# Mutations at the interface of a minibinder with a CENP-V/GFA domain-containing protein

The target was a CENP-V/GFA domain-containing protein.

Target sequence: MTLYQGKCFCGTVELEADGEPEAMGYCHCSSCRSWSAGPVNAFTLWKPSNVRVTKGAEAIGTYHKTDMSHRKYCTKCGGHLMTDHPPLGMIDVYAATIPTLKFTPGVHVNYAESVLPIKDGLPKLKDFPAEFGGSGEMMPE

Starting minibinder sequence: QTPAEKRAQDARDREDIRIAKRRLKAARAYLANPKSDDDRRDALMFIMILERYIRKLQRRLAQ

Folding the sequences together gives this model.
Amino acid sequence: MTLYQGKCFCGTVELEADGEPEAMGYCHCSSCRSWSAGPVNAFTLWKPSNVRVTKGAEAIGTYHKTDMSHRKYCTKCGGHLMTDHPPLGMIDVYAATIPTLKFTPGVHVNYAESVLPIKDGLPKLKDFPAEFGGSGEMMPE
Amino acid sequence: QTPAEKRAQDARDREDIRIAKRRLKAARAYLANPKSDDDRRDALMFIMILERYIRKLQRRLAQ
């Protein structure tokens, strides 16, 4: 059993992620960059049963820009923690929030919106695979 | 892994597949009239994740 520890910037909120994430990757969309204030979002996806808030749940704020993504942060320090995706039934825990998890991403999505080229040899999708309604187009790194 | 543990895992995997297929159907239906570009991108990401997840569990059940 592998247990990963995470916390917000000030330490008021703590969480645990248990086992293995269902997916890891990078999203370059402008929405992710605007929320994170960073050049890319490094996501890890988990079943909700594998993620527990262990301290400071009362200090968690939630922002609902969309029906699909409920962004959660610490109200004391502003530290971003995770995004709950109710229609997906999974939680995106930001990779930096659980630093003890080795981040081994498999793909870049929405790379057409990227502002920082990352030459790591991973697939660079313009948007999403064609079978899911994206272009299916790969981009150079 | 004992036979009892295998049967319990298979039962969990079958239930998880059933739930994931229901979510997949809903995400595909949502694409017909998404409320925003952000919601459209989320729905597409959800479809990709759910399809890969279902395939993973189906392979595990076949072992």

All structures and binding effects described here were predicted by a model, and experiments might show otherwise.

## Polar contacts and the target's Met68 loop

The first variant, K56Y, was predicted to impair binding severely relative to the starting design, which served as the initial reference. Lys56, on the binder's helix 2, had formed a salt bridge with target Glu22. With tyrosine, the binder could not be placed reliably, suggesting that a neutral ring was a poor substitute for a positive charge beside this carboxylate.

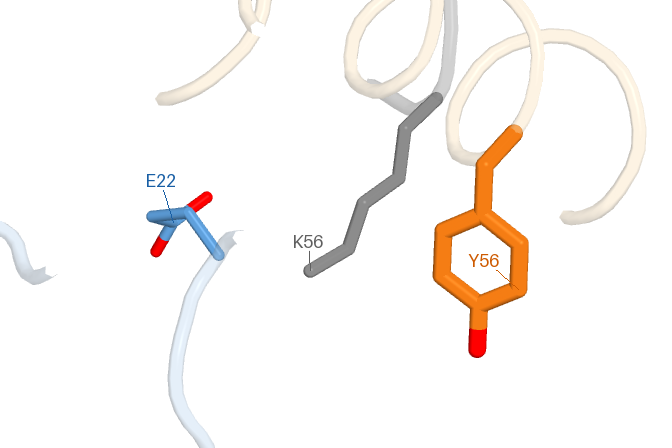
K56Y beside target Glu22, with the old side chain in gray, the new one in orange and the target in blue. Each close-up shows one of several predicted models, with close polar atoms joined by dashes; only those that persist from model to model count as bonds in the text.

D42N, also on helix 2, was predicted to improve binding and became the reference. Like the aspartate, the asparagine lay against target Met68 and hydrogen-bonded to target Ser69. Elsewhere, binder Arg41 gained a hydrogen bond to target Ser31 and binder Met45 reached target His85, while binder Lys35 lost its salt bridge to target Asp67. Since the mutation preserved shape, the benefit may have come from removing a negative charge near the loop bearing Asp67.

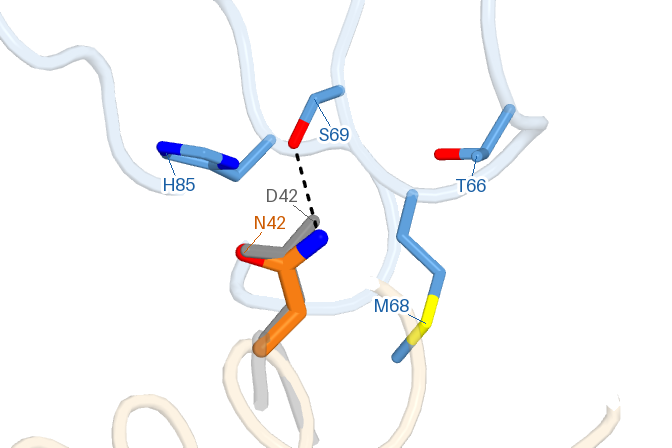
D42N with target Thr66, Met68, Ser69 and His85.

E51W was predicted to impair binding greatly. Binder Glu51 had rested against target Phe132, but the variant yielded no dependable complex. Although aromatic rings often pack well together, tryptophan may have been too bulky for this site.

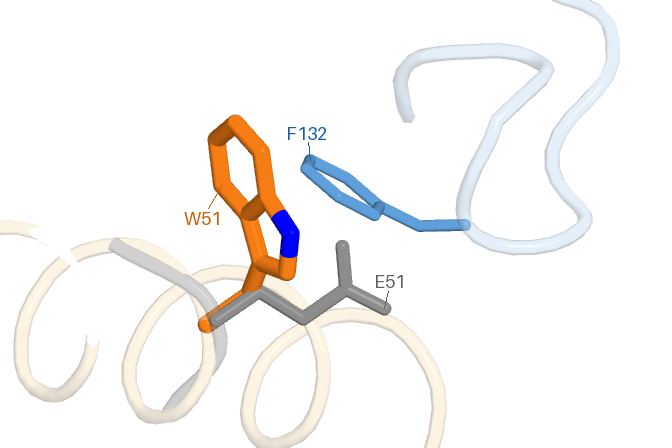
E51W laid onto the reference pose, beside target Phe132.

On helix 1, Y30R was predicted to improve binding substantially, and it was carried forward with D42N. Arginine kept the tyrosine's contact with target Met68 and added a salt bridge to target Asp67, a plausible fit for an aliphatic stem with a charged tip. Binder Arg41 also gained contacts with target Asn110 and Glu113. Against this, binder Asn42 lost its hydrogen bond to target Ser69, binder Met45 left target His85, and binder Asp39 approached the like-charged Asp67.

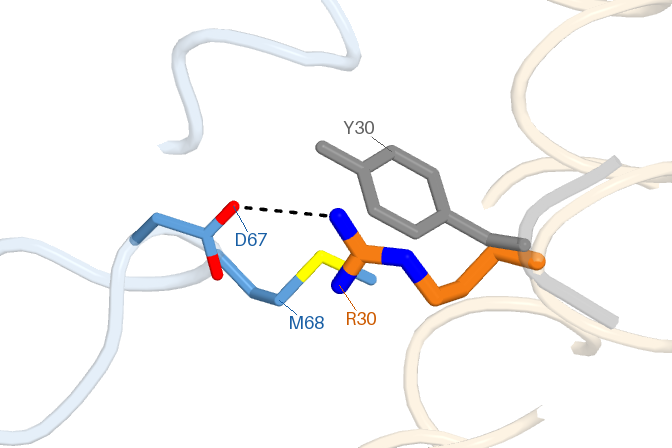
Y30R with target Asp67 and Met68.

## The helix 1 flank and the middle of helix 2

The combination R23N/F46A/E51P/Y53M was predicted to impair binding sharply. Binder Phe46 had packed among target Met68, His85, Pro87 and Leu88, whereas alanine only grazed Leu88. Binder Arg23 had spanned target Pro87, Leu88 and Gly89, but asparagine reached only Pro87. Proline, which tends to disrupt helices, gave up the contact with target Phe132, while binder Met53 kept the tyrosine's partners. The salt bridge from binder Arg30 also disappeared. Lost packing and helix strain were both plausible causes.

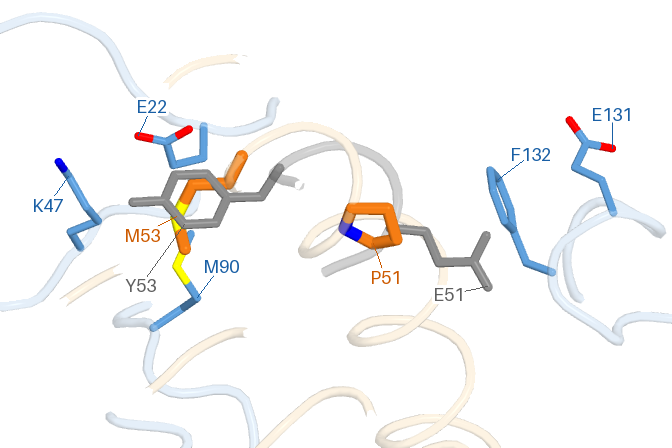
Y53M and E51P with target Glu22, Lys47, Met90, Glu131 and Phe132.

Predicted binding was essentially unchanged by A26E, which was not retained. Neither alanine nor glutamate made a persistent contact with the target from this helix 1 position, so the new charge apparently had nothing to act on.

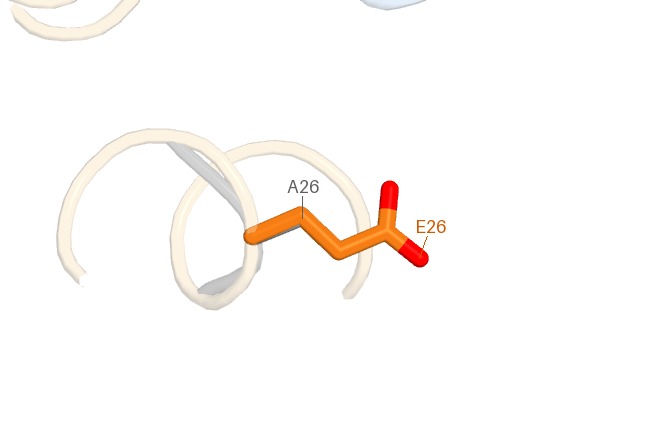
A26E, with no target residue near enough to be drawn.

M45F/F46Y/E51S/R52L was predicted to improve binding, and all four mutations entered the reference. Binder Phe45 kept the methionine's contacts with target Phe43 and Phe128 and extended to target Leu45. Binder Tyr46 preserved the ring's packing while adding hydrogen bonds to target His85 and the backbone of target Met68. Binder Ser51 and Leu52 both stayed against target Phe132, and binder Asp38 gained a salt bridge to target Lys65. Fuller hydrophobic packing and a satisfied hydroxyl could each have helped, but no mutation was introduced alone.

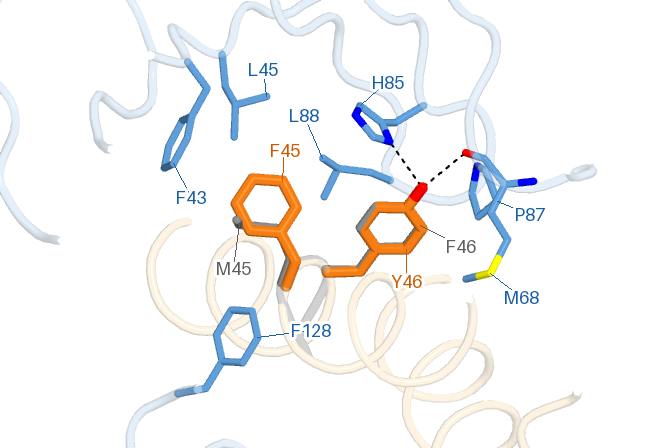
F46Y and M45F with target Phe43, Leu45, Met68, His85, Pro87, Leu88 and Phe128.

Against this reference, R30V/Y46H/I49L/Y53K was predicted to impair binding heavily, and no credible pose emerged. The mutations altered the contacts of binder Arg30 and Tyr46 around target Met68, of binder Ile49 with target Leu45, Leu88 and Met90, and of binder Tyr53 with target Glu22 and Met90. Reshaping so much of a largely nonpolar surface may have spoiled its fit.

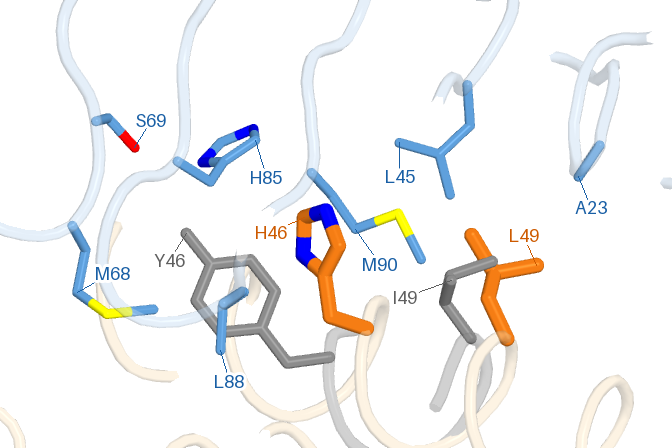
Y46H and I49L with target residues including Leu45, Met68, His85, Leu88 and Met90.

R30L/D38Q/F45I/Y53V was likewise predicted to impair binding severely, leaving the binder's position uncertain. Binder Asp38 had hydrogen-bonded to target Ser31 and formed a salt bridge with target Lys65, a charge pair that glutamine could not supply. The rings of binder Phe45 and Tyr53 gave way to smaller, β-branched residues, which generally suit helices less well. Any of these changes, or the loss of binder Arg30, could have contributed.

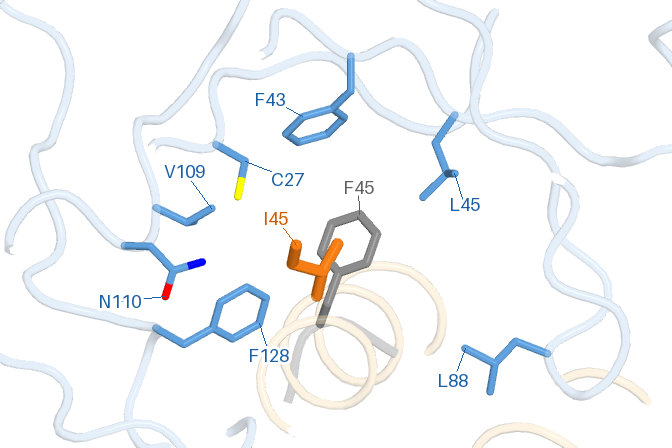
F45I with target residues including Phe43, Leu45, Val109 and Phe128.

## Around target Leu88, Met90 and Phe128

The single mutation L50R was predicted to impair binding by a wide margin. Binder Leu50 had lain against target Leu88, and with arginine no reliable arrangement was found. The likely cost was placing a charged group at a contact between two hydrocarbon side chains.

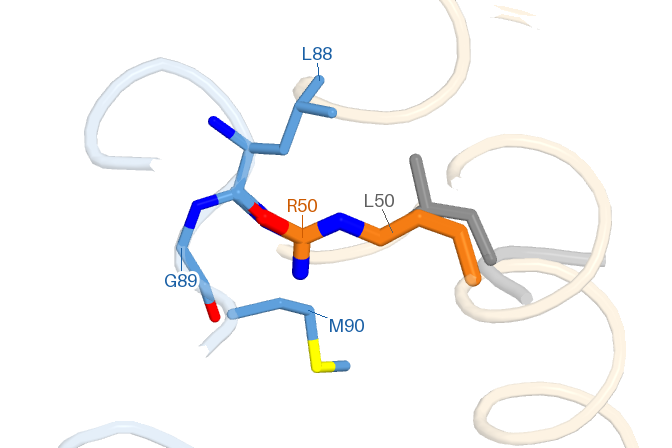
L50R with target Leu88, Gly89 and Met90.

Y53F left predicted binding about where it was, and the reference stood. Phenylalanine maintained the contacts with target Glu22 and Met90 and also touched target Lys47. The ring therefore seemed sufficient without its hydroxyl.

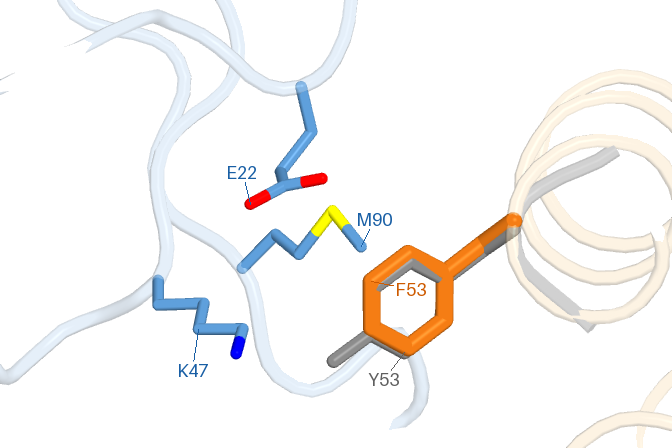
Y53F with target Glu22, Lys47 and Met90.

Together, R23F/D39A/L44V/F45L were predicted to impair binding strongly. In the reference, binder Arg23 had lain along target Pro87 to Gly89, binder Asp39 against target Met68, and binder Leu44 and Phe45 around target Phe128. The variant gave no trustworthy structure, so its contacts could not show which change mattered.

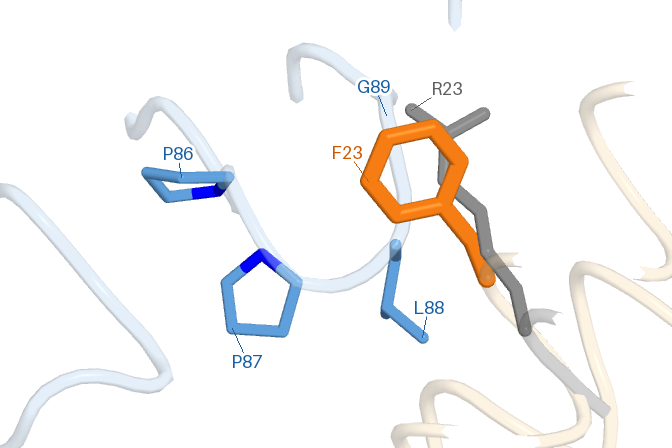
R23F with target Pro86, Pro87, Leu88 and Gly89.

On its own, F45L had no appreciable effect on predicted binding and was not adopted. The binder's leucine still touched target Phe128 but no longer reached target Phe43 or Leu45, while binder Arg41 regained contact with target Asn110. An aromatic ring thus appeared dispensable here. The preceding variant had probably suffered from its other mutations, or from their combination with this one.

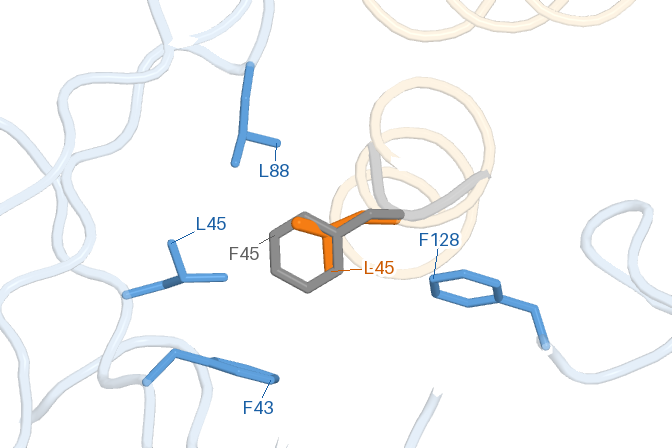
F45L with target Phe43, Leu45, Leu88 and Phe128.

R12E/F45L/Y46F/Y53F was predicted to bind about as well as the reference, which was kept. Binder Arg12 had made no lasting contact, whereas glutamate formed a salt bridge with target Lys47. Binder Leu45 and Phe53 behaved as they had singly. Binder Phe46 retained the tyrosine's packing without its hydrogen bonds, and binder Asp38 lost its salt bridge to target Lys65. Either these polar contacts contributed little, or the new charge pair offset their loss.

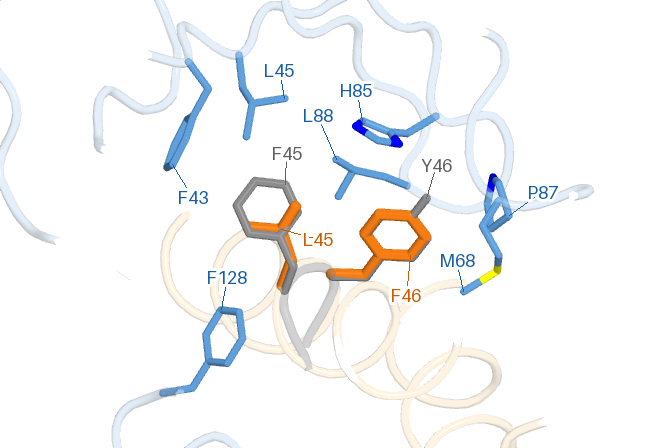
Y46F and F45L with target Phe43, Leu45, Met68, His85, Pro87, Leu88 and Phe128.

## Helix 2 and the surface around target Phe132

D39F/R41G/Y46S/M48I was predicted to impair binding, and the modelled binder shifted on the target. Binder Arg41 had touched target Cys29, hydrogen-bonded to target Ser31 and paired with target Glu113; glycine offered only a backbone hydrogen bond to target Asn110. Binder Ser46 scarcely reached target Leu88. Binder Ile48 traded the methionine's contacts with target Pro129 and Phe132 for Leu125 and Asp127. New contacts, including that of binder Phe39 with target Thr66, apparently did not compensate for the losses.

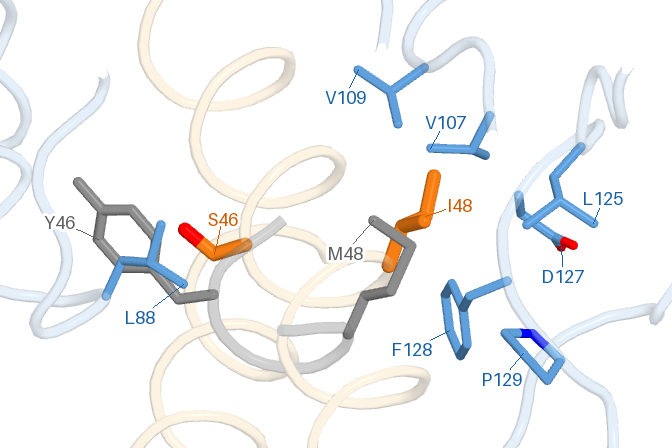
M48I and Y46S with target residues including Leu88, Val109, Leu125, Asp127, Phe128 and Pro129.

R23I/L44Q/I47W/S51M was predicted to impair binding drastically, with no well-defined complex. Binder Leu44 had covered target Phe128 and Gly133, and binder Ile47 and Ser51 had both touched target Phe132. Glutamine made a hydrophobic contact position polar, while tryptophan and methionine added bulk near Phe132. Crowding would agree with the result for E51W, although the replacement of binder Arg23 could also have mattered.

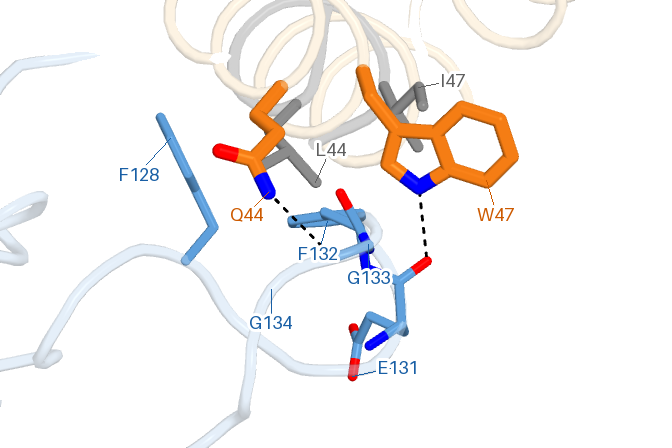
L44Q and I47W with target Phe128, Glu131, Phe132, Gly133 and Gly134.

## The interface as a whole

The best design carried Y30R/D42N/M45F/F46Y/E51S/R52L. Together these mutations were predicted to improve binding greatly over the start, and the interface was modelled with confidence.

Final sequence: QTPAEKRAQDARDREDIRIAKRRLKAARARLANPKSDDDRRNALFYIMILSLYIRKLQRRLAQ

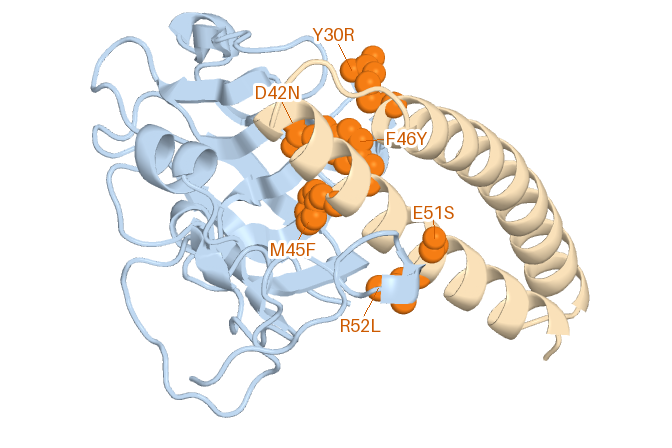
The final complex, with the target in pale blue, the binder in pale orange and the side chains that differ from the start as orange spheres.

The predictions favored a binder that presented a hydrophobic face along helix 2. At binder position 46, they favored an aromatic ring against target Met68, His85, Pro87 and Leu88, with no clear need for the hydroxyl. Binder position 45 accepted phenylalanine or leucine beside target Phe128, and position 53 accepted tyrosine or phenylalanine beside target Met90. Binder Leu44, Ile47, Met48, Ile49, Leu50 and Leu52 completed this face, although only Leu50 among them was tested alone.

Around that face, the favored binder had neutral Asn42 and positive Arg30 near the target's Met68 loop, and Lys56 opposite target Glu22. Arg30 touched only Met68 in the final model, so its salt bridge may not have explained its benefit. Binder Arg23, Asp38 and Arg41 also seemed worth preserving, though the evidence came only from combined mutations. The predictions disfavored arginine at binder position 50, tryptophan at 51 and tyrosine at 56 and, less certainly, small residues at 46 and proline within helix 2.